# Fitting an antibody to a Clostridium Se/S carrier-like protein

Target sequence: MDNSCIVVFNSSSNSIHMFKILKDQRLSVDLISTPCTISSGCSRAIKFSLSDLDKVIKSIEEDKIIVKGIYEKVYTSTAFYYKKIY

Starting antibody Fv: VH: EVQLVQSGAEVKKPGESLKISCKGSGYISKRSAVGWVRQMPGEGLEWLGIIPLKDSETKYSPSFQGQVTISVDKSINTAYLHWSSLKASDTAMYFCARSTLYISGDKWYPLGAGPWGQGTLVTVSS VL: EIQMTQSPSTLSASVGDRVTITCRASQSVDSFLAWYQQKPGKAPKLLIYKVNVLQSGVPSRFSASGSGTEFTLTISGLQPDDFATYYCQQQYSIPYAFGQGTKVEIK

In silico complex, binder last:
Amino acid sequence: MDNSCIVVFNSSSNSIHMFKILKDQRLSVDLISTPCTISSGCSRAIKFSLSDLDKVIKSIEEDKIIVKGIYEKVYTSTAFYYKKIY
Amino acid sequence: EVQLVQSGAEVKKPGESLKISCKGSGYISKRSAVGWVRQMPGEGLEWLGIIPLKDSETKYSPSFQGQVTISVDKSINTAYLHWSSLKASDTAMYFCARSTLYISGDKWYPLGAGPWGQGTLVTVSS
Amino acid sequence: EIQMTQSPSTLSASVGDRVTITCRASQSVDSFLAWYQQKPGKAPKLLIYKVNVLQSGVPSRFSASGSGTEFTLTISGLQPDDFATYYCQQQYSIPYAFGQGTKVEIK
């Protein structure tokens, strides 16, 4: 089971801001392109482990960061999809 | 880090009311819930119920439905477990625990329970 | 209601041993399964949630696997601190029941 999540943003400035916050907390995060199934635009998302979900949610709330949502990557037998969990 | 501090031990008689508390220190996410768990002397863990901090319905174990009330005061980050009329069989250690909520569609699920409060021993005897 | 059965009820082991505890559900609990450690006189401590996600601060010698109705907790290289009682809990369907516990004792 891949325990990967992404947090998706409506703006590049919010993604960069949150990325810095999470990096300052020493979380293992990656800045990625938002999957096309979630957003039709050129936007960024942050990939993180489900084990850090509580910390990511806390950061969003404390710093009042506007996000589109958080998605879990869920695998089927031959593919995967993103399931909105926030 | 979040810490949960419970109210002190209680010695009560059958028929008395009791409200024990579970106060969170530090920041608690709005996507959290507080659950209550009972452990009778020398026995395992029994789930009582859980209350989300955001506007969502409290869930109770059918075995305890109507016997206890779970509530939360969001302004002071405190959850409560309340009996209107205690029984001797309510003698146990009571724990609270926080869970992050996994939300899928219209349903929600706790993602484990932790951190936990230190426990409140409730003794009900004549 | 979903019944959770742990095996064994008691397990004797030595430091350094590999220990496996099994938790079986009477119905599918999807992936909403957690494991806890409890020492006498203390609150439980969350080890693993969502089947195999290790809680922050929990040593990597703890691992878990399973799906649906059958789940295992494994301790690789048992340490003195690991002698405790372990519980599984399903969090899929109310009541979010615990298994009856597995006591891991010093051989």

The target is a putative Se/S carrier protein-like domain-containing protein from Clostridium, possibly just one domain of it. Its site spans helical residues L53, D54, K55, I57, K58, E61 and E62, strand residues E72 and K83 through Y86, and loop residues M1, N3, L50 and S51.

Every structure and outcome here is computed, and none is confirmed by experiment. Numbering runs sequentially along each chain, and residues marked heavy or light belong to the antibody. Each step modifies the incumbent, the best design so far, and is compared with it.

## Step 1

Problem: Changing Y to M at heavy position 102, S to F at light 31 and N to S at light 52 would impair recognition. True?

Solution: True; predicted recognition falls sharply, and the incumbent stays. Heavy Y102, in CDR-H3, lies against target I85 and hydrogen-bonds to target E72, a bond methionine cannot reproduce. Light N52 bonds to target N3, while light S31 has no consistent partner. The variant cannot be placed reliably, so blame remains shared.

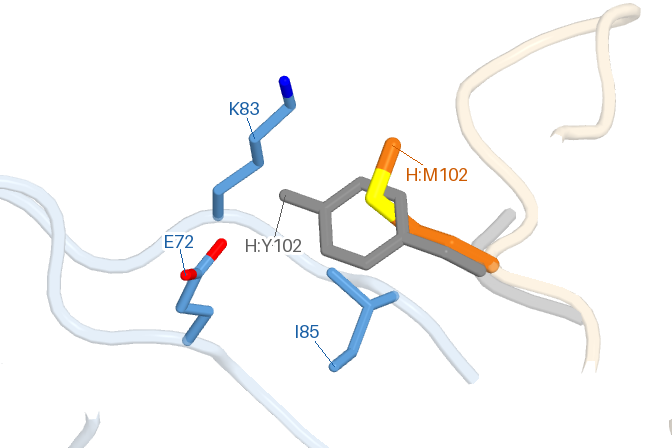
Heavy Y to M at 102, overlaid on the incumbent's pose near target E72, K83 and I85, with the old side chain gray, the new orange and target residues blue. In every panel, a dashed line is a polar contact in that particular model; the discussion ignores those that don't recur across predictions.

## Step 2

Problem: Are S to Y at heavy position 29, T to V at heavy 100 and S to N at heavy 104 expected to increase affinity?

Solution: No; a large decrease is expected, and all are discarded. The original residues hydrogen-bond to target E61, D54 and K83, respectively. Valine lacks threonine's hydroxyl and the other replacements are bulkier, but with the new pose uncertain, no single cause emerges.

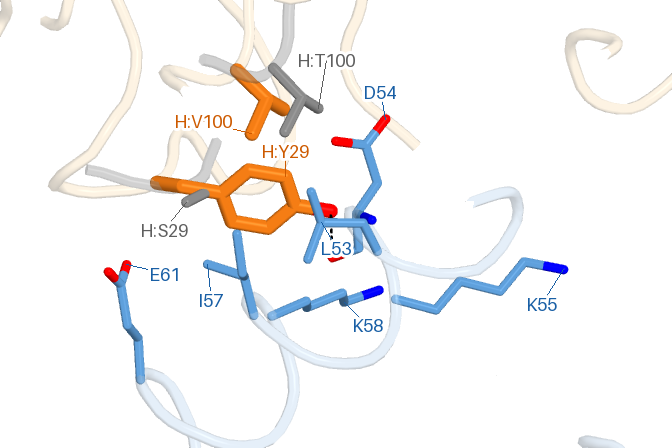
Heavy S to Y at 29 and T to V at 100, near target D54, K58 and E61.

## Step 3

Problem: If we swap R to Y at heavy position 98, does the modelled hold on the target change?

Solution: Not really, so arginine stays. Its salt bridge from CDR-H3 to target D54 disappears, as do the hydrogen bonds from heavy T100 and S104, and tyrosine finds no lasting partner. The contacts do not explain this tolerance.

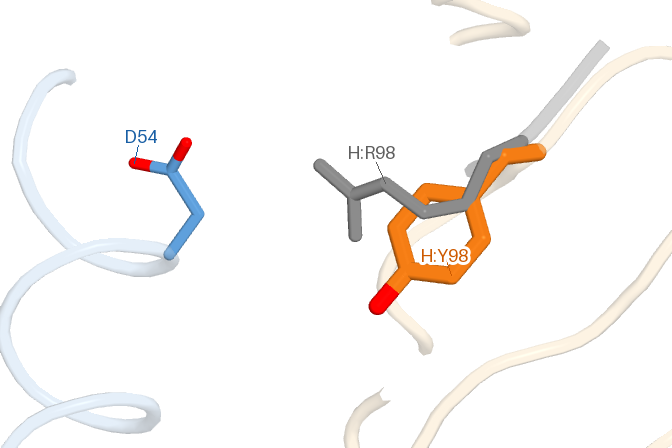
Heavy R to Y at 98, beside target D54.

## Step 4

Problem: Changing K to R at heavy position 30, R to H at heavy 31 and L to F at heavy 111 would impair recognition. True?

Solution: True; predicted recognition declines, and the incumbent stands. In CDR-H1, heavy K30 bonds to target E61 through its backbone, and heavy R31 rests against target I57 and Y86. Heavy L111 only grazes target L53. Rings might fit these spots poorly, though no dependable pose shows it.

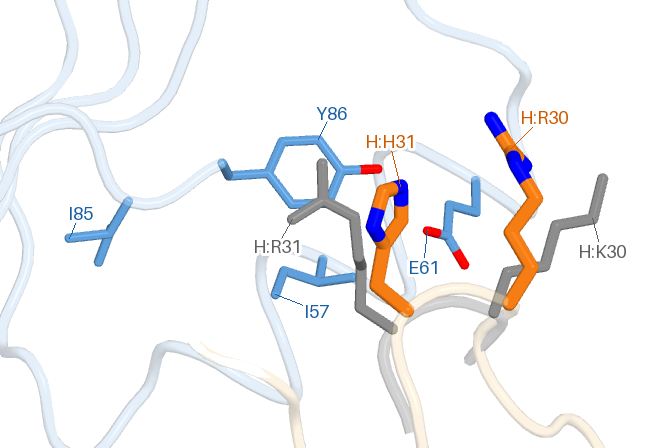
Heavy R to H at 31 and K to R at 30, near target I57, E61 and Y86.

## Step 5

Problem: Are P to V at heavy position 52, K to S at heavy 107 and Q to S at light 91 expected to increase affinity?

Solution: No; a large decrease is expected, and the set is dropped. None of the original residues consistently touches the target, yet the pose becomes uncertain. An indirect change in loop shape is one possibility.

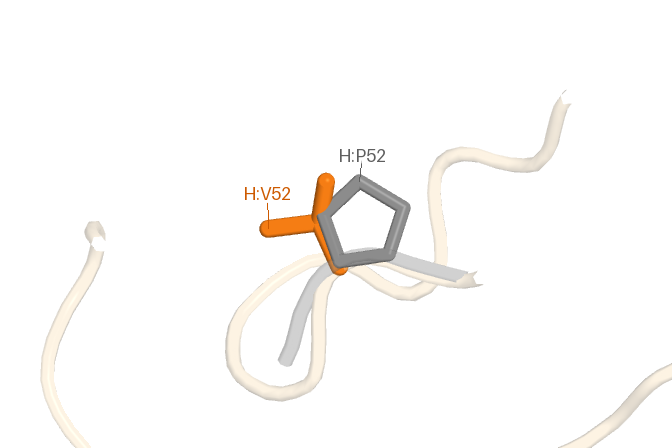
Heavy P to V at 52, overlaid on the incumbent's pose, with no target residue close enough to draw.

## Step 6

Problem: If we swap Y to R at heavy position 27, Y to G at heavy 102 and S to G at light 56, does the modelled hold change?

Solution: Yes, it weakens greatly, so nothing carries forward. Heavy Y27, in CDR-H1, covers target K58, E61 and E62 and bonds to E61. Light S56 merely brushes target K55. Glycine at heavy 102 removes the side chain serving target E72 and I85. That loss may matter, but the variant has no reliable pose and other mutations accompany it.

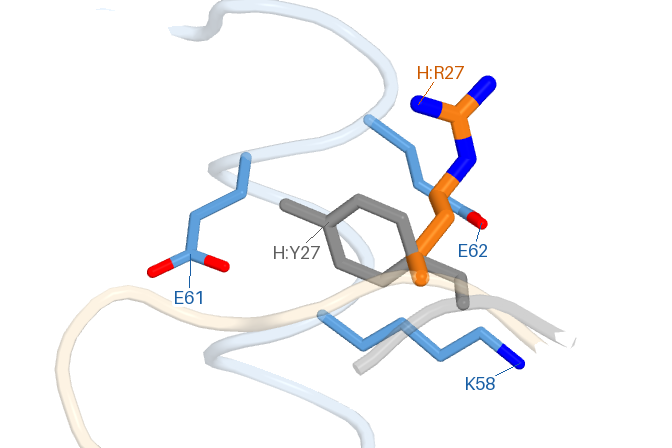
Heavy Y to R at 27, overlaid on the incumbent's pose near target K58, E61 and E62.

## Step 7

Problem: Changing Y to R at heavy position 27, S to V at heavy 29 and K to R at light 50 would impair recognition. True?

Solution: True; predicted recognition drops, and the incumbent remains. Both heavy mutations replace hydrogen-bond partners of target E61. Light K50, in CDR-L2, leans on target L50 and forms a salt bridge with target E72. Arginine preserves the charge with different geometry, but the uncertain pose leaves its effect unknown.

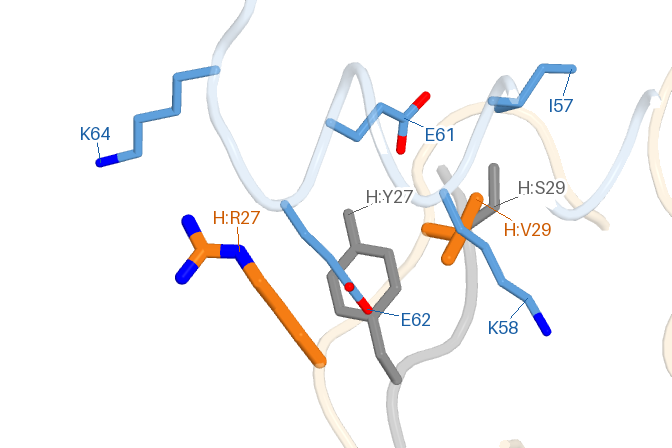
Heavy Y to R at 27 and S to V at 29, near target K58, E61 and E62.

## Step 8

Problem: Is Y to H at heavy position 27 expected to increase affinity?

Solution: No; little change is expected, and tyrosine stays. Histidine still meets target K58 and E62 and hydrogen-bonds to target E61. A smaller polar ring apparently suffices on this charged helix face.

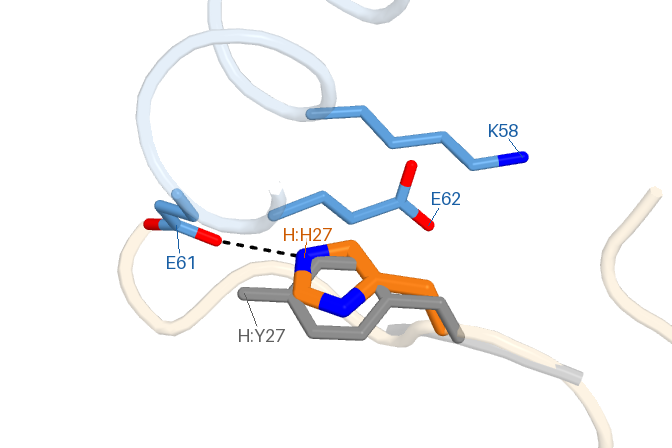
Heavy Y to H at 27, beside target K58, E61 and E62.

## Step 9

Problem: If we swap Y to F at light position 49, does the modelled hold change?

Solution: Yes, it becomes much stronger, giving a new incumbent. This framework tyrosine hydrogen-bonds to the backbone of target L50. Phenylalanine loses that bond and nestles against the leucine, while heavy T100 settles against target D54. Plausibly, a nonpolar ring suits this spot because burying a hydroxyl costs more than its bond repays.

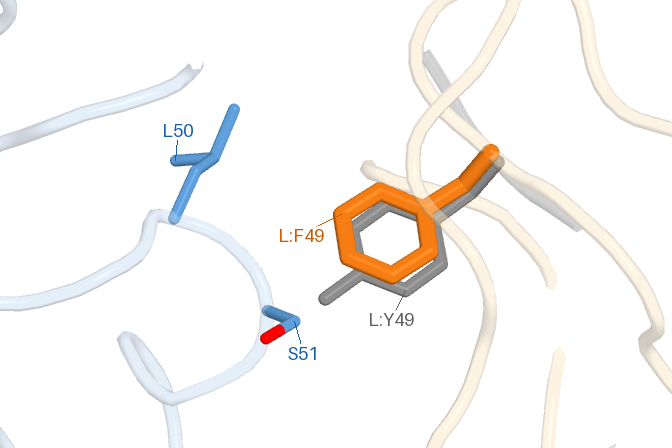
Light Y to F at 49, beside target L50 and S51.

## Step 10

Problem: Changing N to G at light position 52 would impair recognition. True?

Solution: Not true; predicted recognition stays steady, and asparagine is retained. Glycine gives up the hydrogen bond from CDR-L2 to target N3. That bond seems to contribute little, perhaps because water can replace it.

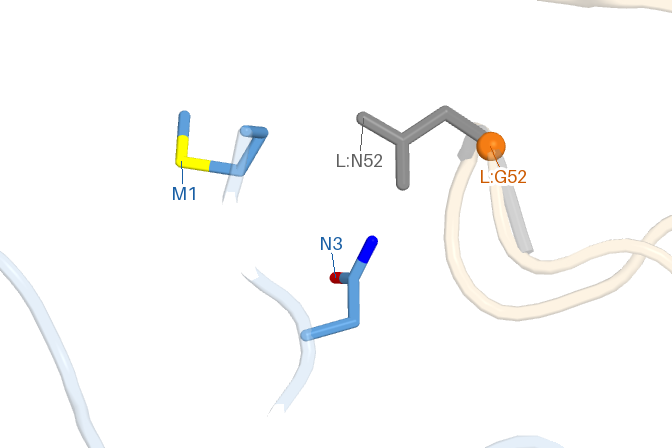
Light N to G at 52, near target M1 and N3.

## Step 11

Problem: Is S to I at heavy position 29 expected to increase affinity?

Solution: Yes, an increase is expected, and this becomes the incumbent. Serine offers a hydrogen bond to target E61, whereas isoleucine lies across target D54, I57, K58 and E61. Even charged residues have carbon-rich stems, which probably join I57 in forming a nonpolar seat. Tyrosine and valine appear here only alongside other mutations, so their own fit is unresolved.

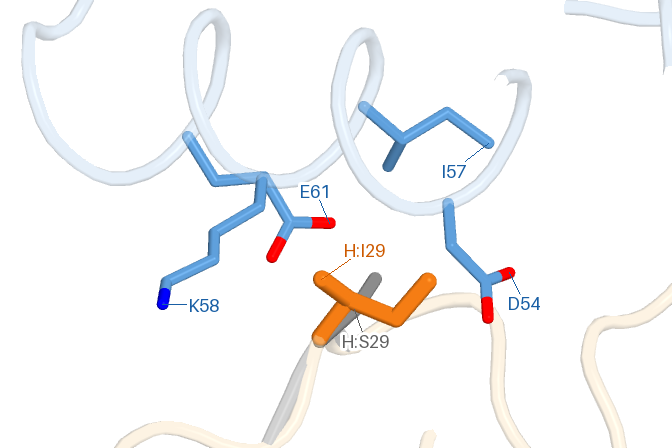
Heavy S to I at 29, against target D54, I57, K58 and E61.

## Step 12

Problem: If we swap R to N at heavy position 31, I to L at heavy 103 and Q to S at light 91, does the modelled hold change?

Solution: Yes, it strengthens, and all three enter the incumbent. Heavy I103 only skims target K84 and I85; leucine fits against target I85 and Y86 and makes a backbone-to-backbone hydrogen bond with I85. Heavy N31 gives up arginine's contact with target I57 and bond to the I85 backbone, keeps Y86, and bonds to target E61 through its own backbone.

Light 91 remains without a steady partner, while heavy T100 eases away from target D54 and light F49 from target S51. Closer pairing with the strand may help, but this step cannot divide the credit.

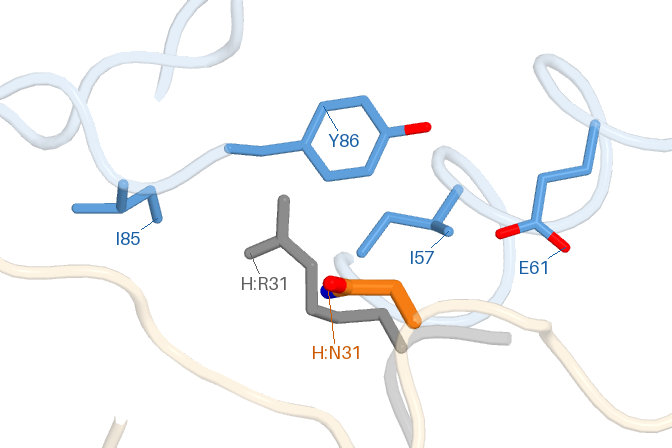
Heavy R to N at 31, near target I57, E61, I85 and Y86.

## Step 13

Problem: Changing Y to S at heavy position 27 would impair recognition. True?

Solution: Not true; predicted recognition is about level, so tyrosine stays. Serine trades the ring's contacts for a hydrogen bond to target E62. Heavy I29 loses target D54 and I57, and heavy R98 its salt bridge, while heavy N31 gains target I57 and light F49 regains target S51. These shifts may offset one another.

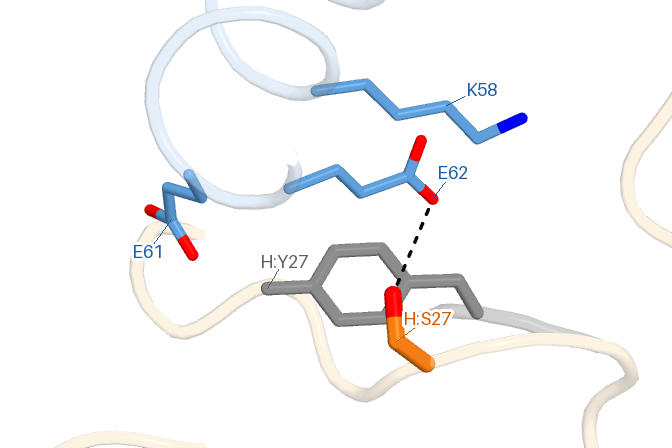
Heavy Y to S at 27, near target K58, E61 and E62.

## Step 14

Problem: Is L to T at light position 54 expected to increase affinity?

Solution: No; no real change is expected, and leucine remains. Either residue only grazes target S51, so polarity at this edge of CDR-L2 probably matters little.

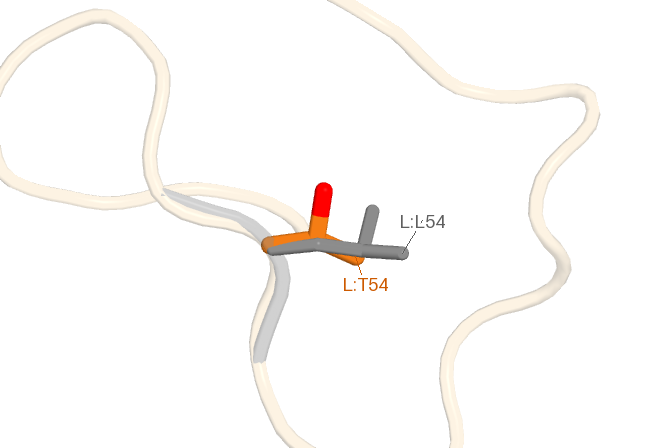
Light L to T at 54, with no target residue close enough to draw.

## Step 15

Problem: If we swap N to E at light position 52, does the modelled hold change?

Solution: Not really, and the incumbent stands. Glutamate keeps the hydrogen bond to target N3 and also rests against it, but the added contact and charge bring no evident benefit.

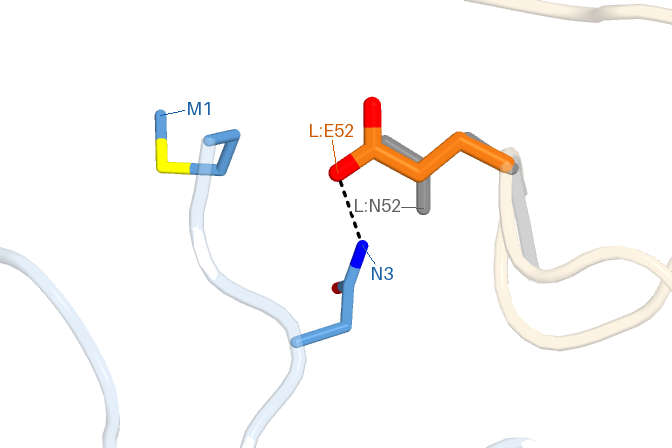
Light N to E at 52, near target M1 and N3.

## Step 16

Problem: Changing N to T at light position 52 would impair recognition. True?

Solution: Not true; predicted recognition holds, and asparagine stays. Threonine also bonds to target N3. Since glycine and glutamate fare similarly, this position appears permissive.

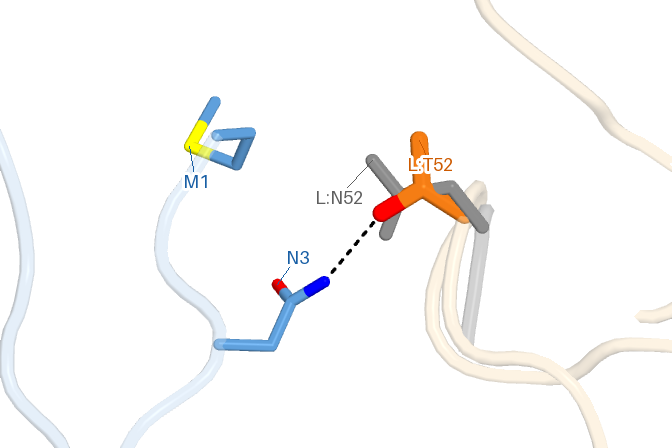
Light N to T at 52, near target M1 and N3.

## Step 17

Problem: Are K to H at heavy position 30, L to M at heavy 103 and V to W at light 53 expected to increase affinity?

Solution: No; a large decrease is expected, and none is kept. Heavy H30 retains the backbone bond to target E61 but loses lysine's packing there. Heavy M103 loses the backbone pairing and close fit at target I85 and Y86. Light V53 sits among target N3, L50 and S51; tryptophan leaves S51 and reaches target S4 and S49.

Heavy Y27 and N31 also lose their bonds to target E61. The bulky ring may displace the antibody, though any of these mutations could contribute.

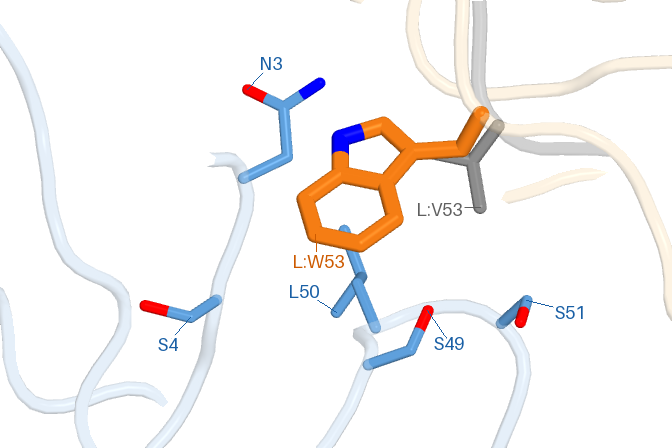
Light V to W at 53, among target N3, S4, S49, L50 and S51.

## Step 18

Problem: If we swap N to R at heavy position 31, does the modelled hold change?

Solution: Yes, it weakens, so asparagine stays. Arginine keeps target Y86 and the backbone bond to target E61, and adds contact with target I57 and a bond to the I85 backbone. The contacts do not explain the decline, though confining a long, charged side chain could be costly. This reversal supports a role for heavy N31 in step 12's gain.

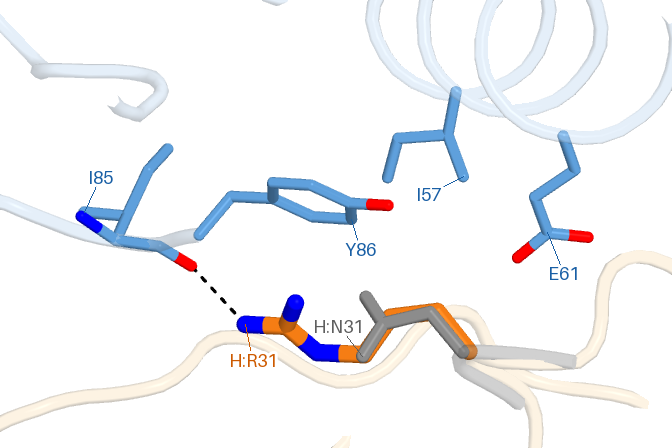
Heavy N to R at 31, near target I57, E61, I85 and Y86.

## What the target wants

The best design comes from step 12 and is predicted to bind far better than the start. It carries Y to F at light 49, Q to S at light 91, S to I at heavy 29, R to N at heavy 31 and I to L at heavy 103.

Final sequence: VH: EVQLVQSGAEVKKPGESLKISCKGSGYIIKNSAVGWVRQMPGEGLEWLGIIPLKDSETKYSPSFQGQVTISVDKSINTAYLHWSSLKASDTAMYFCARSTLYLSGDKWYPLGAGPWGQGTLVTVSS VL: EIQMTQSPSTLSASVGDRVTITCRASQSVDSFLAWYQQKPGKAPKLLIFKVNVLQSGVPSRFSASGSGTEFTLTISGLQPDDFATYYCQQSYSIPYAFGQGTKVEIK

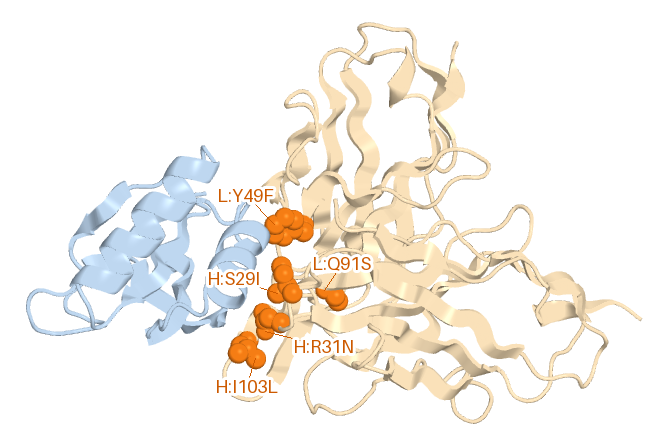
The final complex, with the target pale blue, the binder pale orange and side chains differing from the start as orange spheres.

The predictions most clearly favor nonpolar packing from phenylalanine at light 49 against target L50 and isoleucine at heavy 29 along the helix near target I57. They also prefer compact asparagine to arginine at heavy 31, beside target E61 and Y86.

With evidence only from combined mutations, they favor leucine at heavy 103 against target I85 and Y86, tyrosine at heavy 102 and lysine at light 50 facing target E72, and small, nonpolar valine at light 53. Heavy K30, T100 and S104 complete the interface with bonds to target E61, D54 and K83. Heavy 27 accepts tyrosine, histidine or serine, and heavy 98, light 52 and light 54 tolerate the replacements tried.

The predictions argue against restoring the hydroxyl at light 49 or arginine at heavy 31. Less certainly, they discourage arginine at heavy 27, removing the ring at heavy 102 and adding bulk at light 53.